# A minibinder for the right origin-binding protein, mutant by mutant

The target was the HTH araC/xylS-type domain of the right origin-binding protein from Escherichia coli.

Target sequence: RDLLIWLEGHLDQPLSLDNVAAKAGYSKWHLQRMFKDVTGHAIGAYIRARRLSKSAVALRLTARPILDIALQYRFDSQQTFTRAFKKQFAQTPALYRRS

Starting minibinder sequence: GEEEVRILKAQKDEARQILVGYMREFQRMIEHVYREKGGKPDDQDKRDLGAVFMQILKWRTIHDAFLVAHIKAERRVRAARRAAGLPN

This is the structural model for those sequences.
Amino acid sequence: RDLLIWLEGHLDQPLSLDNVAAKAGYSKWHLQRMFKDVTGHAIGAYIRARRLSKSAVALRLTARPILDIALQYRFDSQQTFTRAFKKQFAQTPALYRRS
Amino acid sequence: GEEEVRILKAQKDEARQILVGYMREFQRMIEHVYREKGGKPDDQDKRDLGAVFMQILKWRTIHDAFLVAHIKAERRVRAARRAAGLPN
């Protein structure tokens, strides 16, 4: 099973490092170390970045409330989502949707 | 119109195929390191895996851009057909 492909299909679901490691057939420690060594990114940060990118697609393709999109991709609040989104895209979700 | 929709769909589908190809290559390389090197990539492995990972990031961006453009083009054609009284 391809880990990155599996992750893409599960970004809107709960993902613990234990669950991800179990699906990949690795220990949690081995997964985190190998992923960071190979990609330069912590796997949790990668997942968050992918969730933000999927949210960006939803912002451009739908009129769904920003909170609903944030909750779909497992952010705790619209405030947390907006902060993370702005860090990654240099724009608030509302501005990004309009551009 | 309809020609733009076909072109954008083809571009989106091609980007998806390329992206999946790189993700499969990445997985195959990881499995090789795990099986043959006890999960300890050497410096060349890290460079090779990093290069494939960068292609994955690139083609995800390209695919997402064509996906959005394709869906918007489909919506424009559907709206034009409704305004003209044509089937959706």
């Amino acid at each position: 099973r391809d880990l990155l492909i599996w992750l893409e299909g599960h970004l809107d679901q709960p993902l613990s490092l234990d669950n991800v490691a179990a699906k990949a057939g690795y220990s949690k420690w081995h997964l985190q170390r190998m992923f960071k060594d190979v990609t330069g990114h912590a796997i949790g940060a990668y997942i968050r970045a992918r969730r933000l990118s999927k949210s960006a697609v939803a912002l451009r393709l739908t009129a769904r409330p920003i909170l609903d999109i944030a909750l779909q991709y497992r952010f705790d609040s619209q405030q947390t989502f907006t902060r993370a989104f702005k860090k990654q895209f240099a724009q608030t979700p509302a501005l990004y949707r309009r551009s | 119109g309809e020609e733009e929709v076909r072109i954008l769909k083809a571009q989106k589908d091609e980007a998806r195929q390329i992206l999946v190809g790189y993700m499969r290559e990445f997985q195959r390389m990881i499995e090789h390191v795990y099986r043959e090197k006890g999960g300890k990539p050497d410096d060349q492995d890290k460079r090779d895996l990093g290069a494939v990972f960068m292609q994955i990031l690139k083609w995800r961006t390209i695919h997402d851009a064509f996906l959005v453009a394709h869906i918007k083009a489909e919506r424009r054609v559907r709206a034009a057909r409704r305004a003209a009284g044509l089937p959706n």

All structures and binding changes described here were predicted by computation, not measured.

## Leu57 to Trp

In this binder, Leu57 to Trp was predicted to leave binding about the same. Leu57, on the second helix, only grazed the target's Tyr46. Tryptophan reached farther, resting against both Tyr46 and Ala49, but the extra contact brought no evident benefit. The starting design remained the baseline.

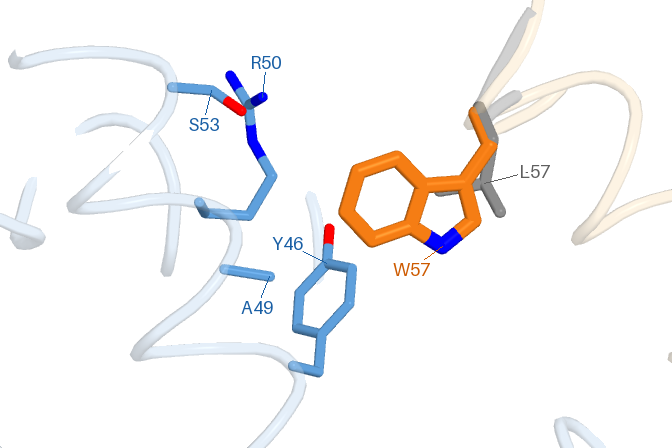
Leu57 to Trp, with the old side chain in gray, the new one in orange, and target residues Tyr46, Ala49, Arg50 and Ser53 in blue. Throughout, dashed lines are the polar contacts of just the one model drawn; the text goes by what most predictions agree on, which may be fewer bonds.

## Arg24 to Asn

For Arg24 to Asn, predicted binding went down. From the binder's first helix, arginine had brushed the target's Asp2 and Ile5, whereas asparagine made no lasting contact. Even a loosely placed positive charge may have helped near the acidic Asp2, and Arg24 was kept.

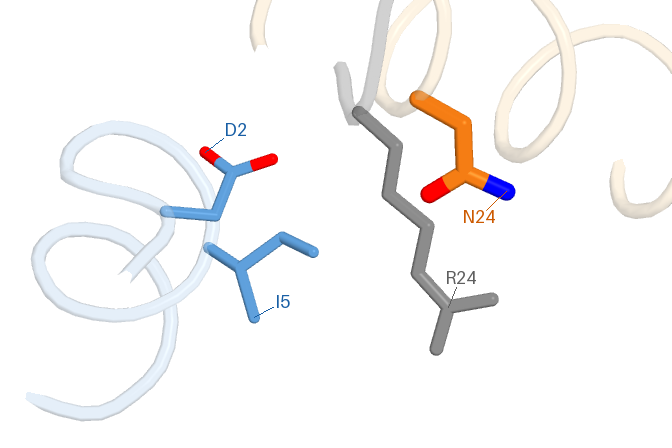
Arg24 to Asn beside target residues Asp2 and Ile5.

## Gly39 to Thr, Phe53 to Leu and Lys72 to Leu

Modelled binding with Gly39 to Thr, Phe53 to Leu and Lys72 to Leu worsened sharply. In the binder's loop, Thr39 lost glycine's faint contact with the target's His30 and Met34. On the second helix, Leu53 no longer reached the target's Phe35, while Leu72 settled against its Leu61. The missing aromatic ring was a plausible culprit, though this mutant alone could not separate the mutations.

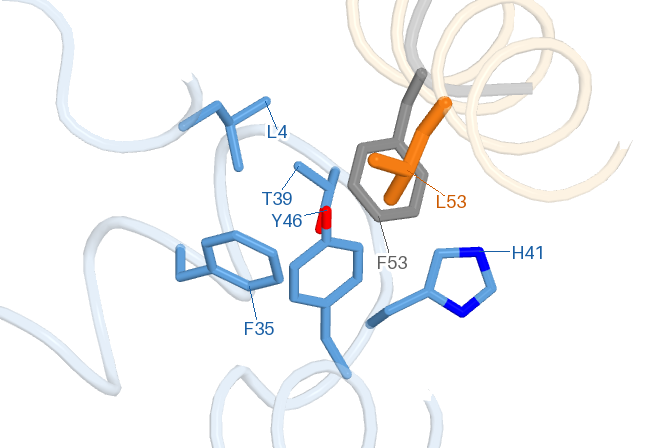
Phe53 to Leu among target residues Leu4, Phe35, Thr39, His41 and Tyr46.

## Arg75 to Leu

Arg75 to Leu was a loss for predicted binding. Arg75, far along the binder's second helix, had formed a hydrogen bond to the backbone of the target's Leu61. A leucine side chain cannot donate that bond, and it found no stable contact in its place. The binder's Val68 also came off Leu61, suggesting that this end of the interface had loosened.

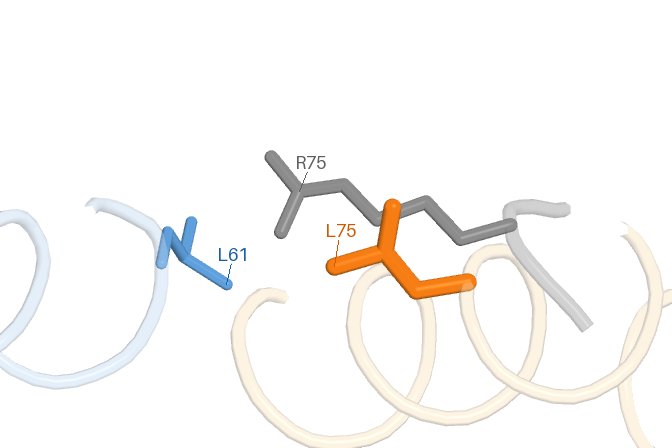
Arg75 to Leu near the target's Leu61.

## Phe53 to Leu

With Phe53 to Leu alone, computed binding weakened greatly. The phenylalanine ring had nestled among the target's Phe35, Thr39, His41 and Tyr46, and leucine retained only Thr39. Being hydrophobic was apparently not enough at this largely aromatic site, which seemed to need a broad, flat ring. This mutation could by itself account for the earlier triple mutant's decline.

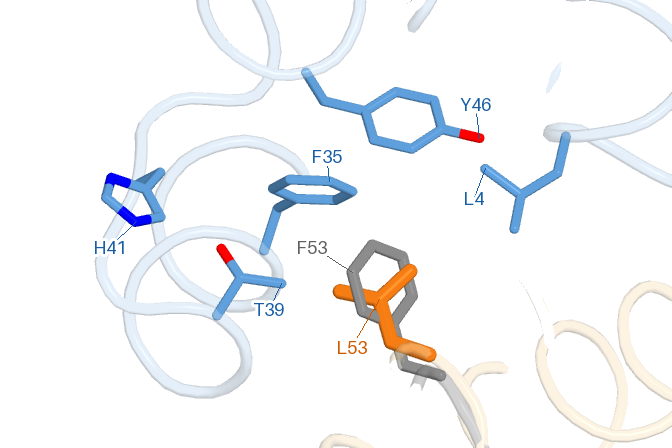
Phe53 to Leu with the target's Leu4, Phe35, Thr39, His41 and Tyr46.

## Gly39 to His

In this binder, Gly39 to His did not appreciably alter predicted binding. The loop glycine had only skimmed the target's His30 and Met34, and histidine found no consistent partner. There was probably little to lose here, and the baseline stayed as it was.

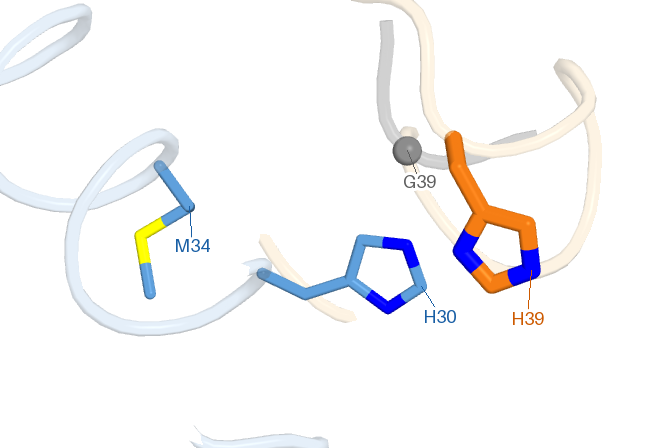
Gly39 to His near target residues His30 and Met34.

## Gln27 to Tyr

For Gln27 to Tyr, modelled binding went down. On the binder's first helix, glutamine had leaned on the target's Asp2 and hydrogen-bonded to the backbone of Leu3. Tyrosine lay against the target's Arg1, Asp2 and Leu3 and bonded instead to the backbones of Arg1 and Ala24. The original bond may have had better geometry, but the contacts did not clearly explain the loss.

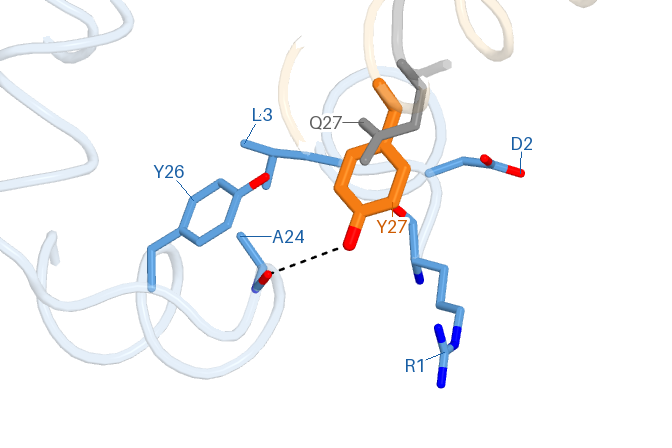
Gln27 to Tyr among target residues Arg1, Asp2, Leu3, Ala24 and Tyr26.

## Leu49 to Ile

Predicted binding with Leu49 to Ile improved greatly. Both side chains sat against the target's Val38 from the second helix, but new contacts appeared nearby: the binder's Val33 and Pro41 met the target's Met34, and its Lys46 met the target's Asp37. Isoleucine branches closer to the backbone than leucine, and that shape may have let the surrounding region seat more snugly. This mutant became the baseline.

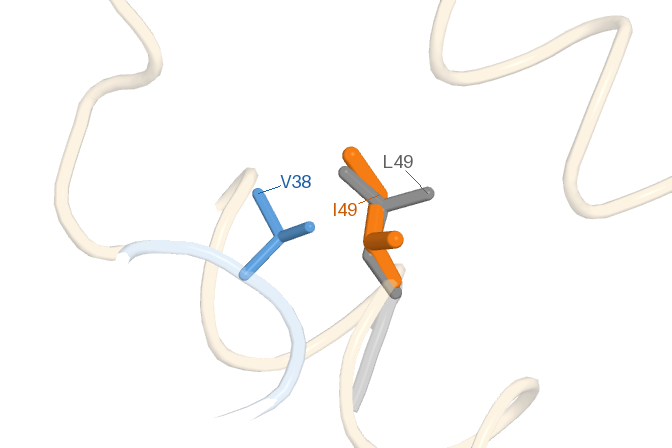
Leu49 to Ile beside the target's Val38.

## Arg75 to Gln

Arg75 to Gln was a loss for computed binding against the new baseline. Glutamine can donate hydrogen bonds, yet it merely brushed the target's Leu61 and did not reproduce arginine's bond to the backbone. Taken with the leucine result, this suggested that the bond required both a donor and a long reach.

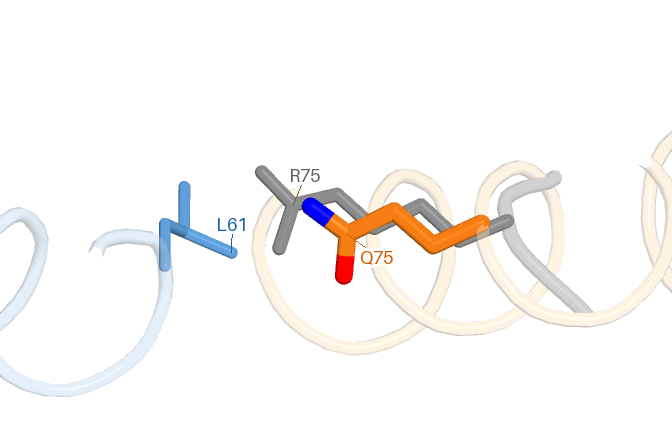
Arg75 to Gln near the target's Leu61.

## Leu57 to Val

With Leu57 to Val, predicted binding held steady. The shorter side chain gave up leucine's slight contact with the target's Tyr46. Since neither enlarging nor shrinking this residue mattered much, it probably contributed little to the interface. The baseline kept leucine.

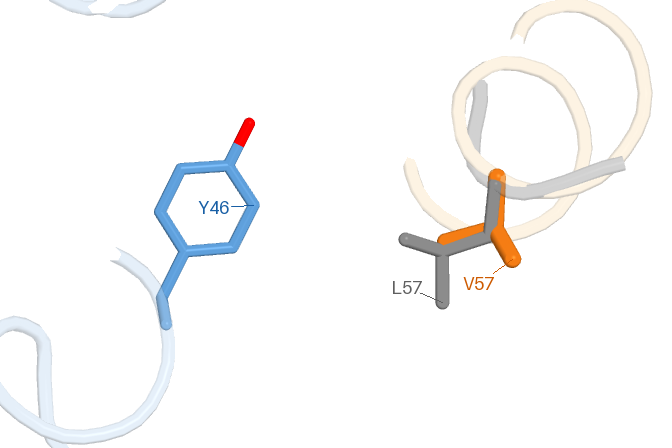
Leu57 to Val near the target's Tyr46.

## Asp64 to Tyr

In this binder, Asp64 to Tyr was predicted to reduce binding severely. Aspartate, on the second helix, had rested against the target's Val57. The mutant could not be placed reliably on the target, so its contacts were unknown. A bulky ring may not have fitted, or the negative charge may have been useful near the target's Arg50 and Lys54.

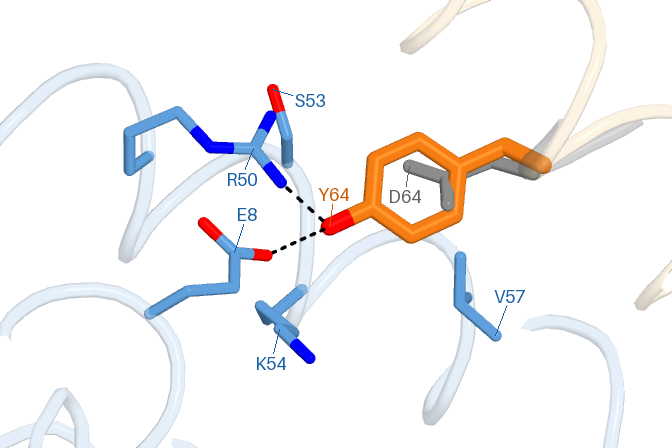
Asp64 to Tyr with target residues Glu8, Arg50, Ser53, Lys54 and Val57.

## Gln27 to Lys, Val33 to Trp and Arg60 to Tyr

For Gln27 to Lys, Val33 to Trp and Arg60 to Tyr together, expected binding went down steeply. Lys27 traded the bond to the target's Leu3 backbone for a salt bridge with Asp2, and Trp33, like valine, touched the target's Met34. On the second helix, Tyr60 replaced a salt bridge to the target's Glu8 with hydrogen bonds to Glu8 and Tyr46.

These exchanges looked reasonable locally, but the binder's Ile30 and Tyr34 both left the target's Tyr26. The first helix may have been displaced, though no single mutation could be blamed.

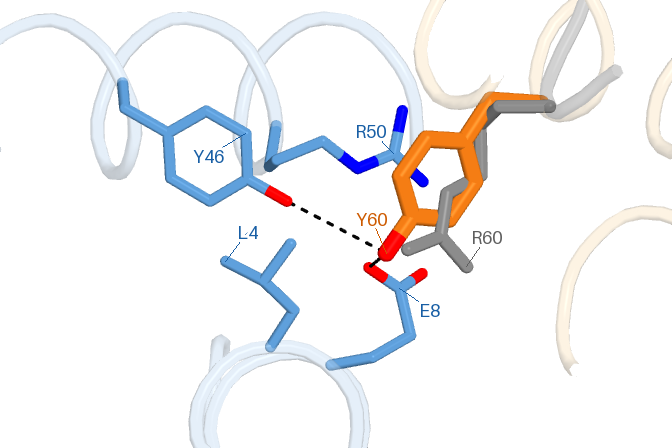
Arg60 to Tyr among target residues Leu4, Glu8, Tyr46 and Arg50.

## Lys46 to Ile, Arg60 to Tyr and Arg75 to Ile

Modelled binding with Lys46 to Ile, Arg60 to Tyr and Arg75 to Ile worsened drastically. The original second-helix residues had engaged the target at Asp37, at Glu8 and Arg50, and at the Leu61 backbone, respectively. No trustworthy bound arrangement emerged for the mutant. Removing several positive side chains at once may have cost too much polar contact.

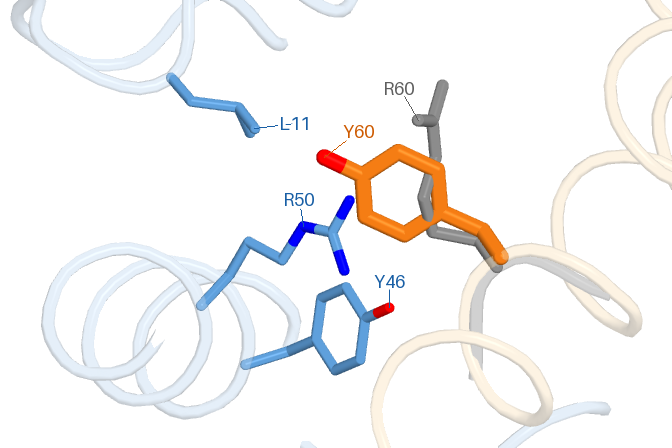
Arg60 to Tyr, with the old binder overlaid on the new pose, near target residues Leu11, Tyr46 and Arg50.

## Tyr34 to Pro, Arg60 to Gln and Arg75 to Met

The combination of Tyr34 to Pro, Arg60 to Gln and Arg75 to Met was a gain for predicted binding, and became the baseline. Pro34, on the first helix, lost tyrosine's contacts with the target's Tyr26 and His30, and Met75 lost the bond to the target's Leu61 backbone.

Arg60 had paired with the target's Glu8, but at the price of sitting near its positively charged Arg50. Neutral Gln60 hydrogen-bonded to the target's Glu8 and Tyr46 and still lay against Arg50, which now formed a salt bridge with the binder's Asp64. Relief of charge repulsion was a plausible explanation, although Gln60 was never tested alone.

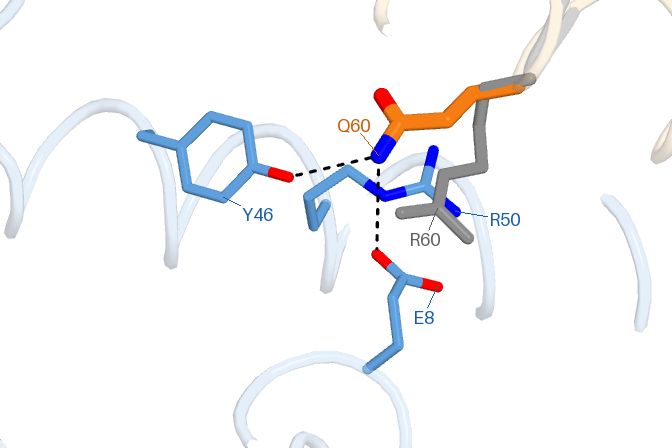
Arg60 to Gln among target residues Glu8, Tyr46 and Arg50.

## Pro34 to Tyr

With Pro34 to Tyr, computed binding improved slightly. The restored ring lay against the target's Tyr26 and His30 and hydrogen-bonded to His30, while the binder's Val33 and Pro41 returned to the target's Met34. Tyrosine also suits a helix better than proline, which lacks a backbone hydrogen-bond donor. The small gain suggested a supporting role for this position, and the mutation was carried forward.

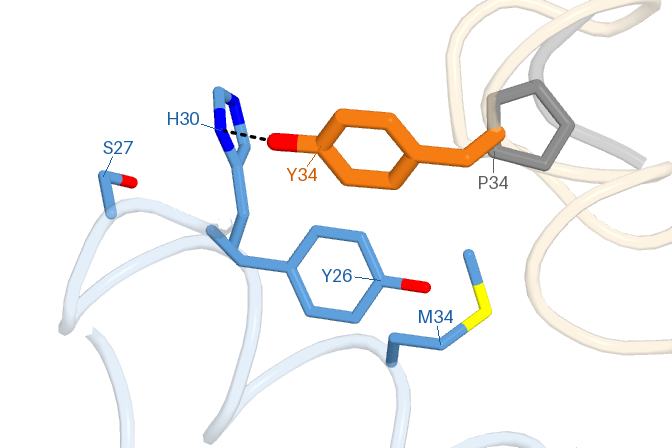
Pro34 to Tyr beside target residues Tyr26, Ser27, His30 and Met34.

## Tyr34 to Leu, Gly39 to Tyr and Gln60 to Val

In this binder, Tyr34 to Leu, Gly39 to Tyr and Gln60 to Val greatly reduced predicted binding. The complex was too uncertain for new contacts to be read. Leucine and valine side chains could not supply the earlier hydrogen bonds to the target's His30, Glu8 and Tyr46, and tyrosine added bulk to the loop. Any of these could have contributed.

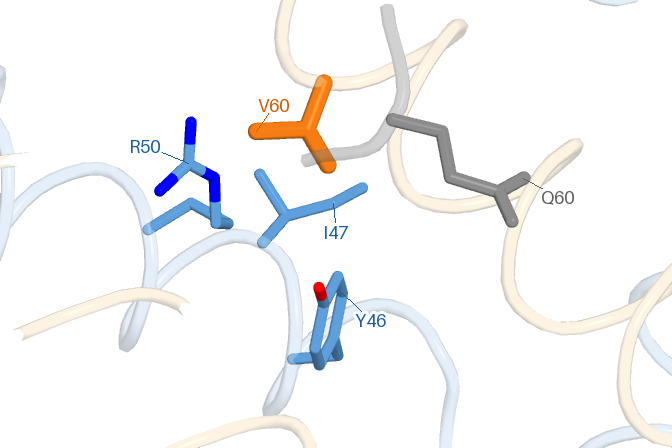
Gln60 to Val, with the old binder overlaid on the new pose, near target residues Tyr46, Ile47 and Arg50.

## Ile71 to Glu

For Ile71 to Glu, modelled binding stayed put. Both residues leaned on the target's Leu61 from the second helix. Glutamate's carbon stem may have supplied that contact while its charged tip faced water. The baseline retained isoleucine.

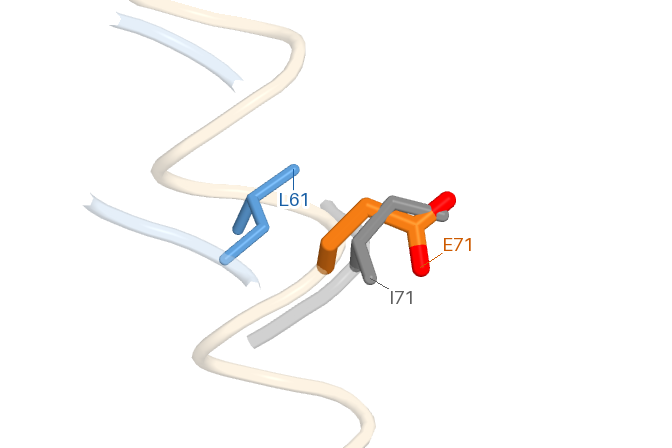
Ile71 to Glu beside the target's Leu61.

## Leu67 to Ile

Predicted binding with Leu67 to Ile held. On the second helix, leucine had grazed the target's Val57, and isoleucine added only equally faint contacts with Lys54 and Leu61. The swap that mattered so much at binder position 49 did little here, perhaps because this position was so loosely engaged. It was not kept.

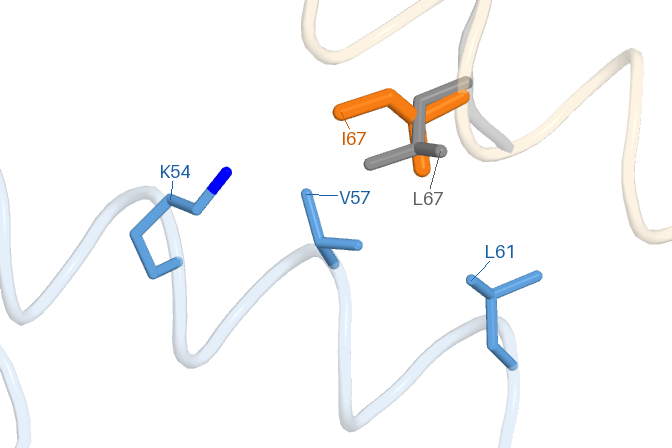
Leu67 to Ile near target residues Lys54, Val57 and Leu61.

## Gly39 to Met

With Gly39 to Met, expected binding held steady. Methionine reached from the loop onto the target's His30 and Met34, but the binder's Phe26, Pro41 and Lys46 lost their respective contacts with the target's Phe35, Met34 and Asp37. Gains and losses may have cancelled, and glycine stayed.

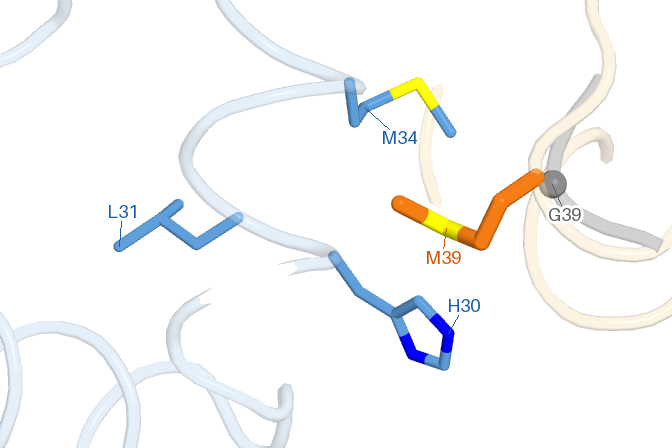
Gly39 to Met beside target residues His30, Leu31 and Met34.

## The best design and what this target wants

The best design overall had this sequence: GEEEVRILKAQKDEARQILVGYMREFQRMIEHVYREKGGKPDDQDKRDIGAVFMQILKWQTIHDAFLVAHIKAEMRVRAARRAAGLPN

It differed from the start by Leu49 to Ile, Arg60 to Gln and Arg75 to Met. It was predicted to bind far better, with a confidently modelled interface.

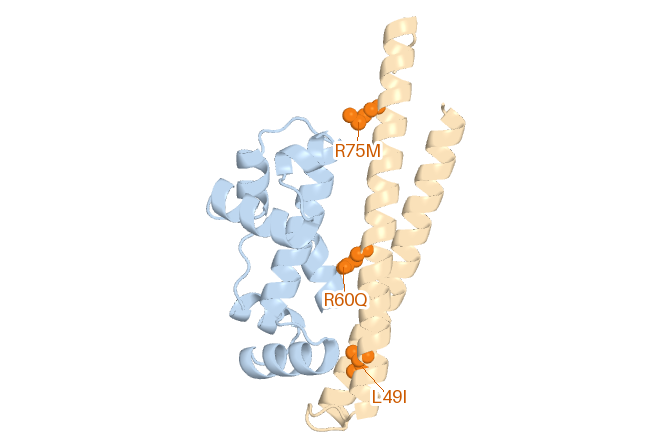
The final complex, with the target in pale blue, the binder in pale orange, and side chains that differ from the start as orange spheres.

The predictions favored a closely fitted hydrophobic center: an aromatic ring at binder position 53 against the target's Phe35, Thr39 and Tyr46, and isoleucine at 49 against its Val38. The binder's Met23, Phe26 and Ile30 extended this surface, though they were never varied, and Tyr34 offered modest support.

Around that center, they favored well-matched polar residues on the binder: Arg24 near the target's Asp2, Gln27 bonded to its Leu3 backbone, and Asp64 beside its Arg50. The best design had neutral glutamine at 60 linking the target's Glu8 and Tyr46, but tyrosine made similar bonds in a losing combination, so those bonds were no guarantee. At 75, arginine beat leucine and glutamine, and methionine may simply have been a passenger.

Binder positions 39, 57, 67 and 71 tolerated the single mutations tried. The predictions argued most clearly against shrinking Phe53 to leucine, shortening Arg24 to asparagine, and putting a bulky tyrosine in place of Gln27 or Asp64.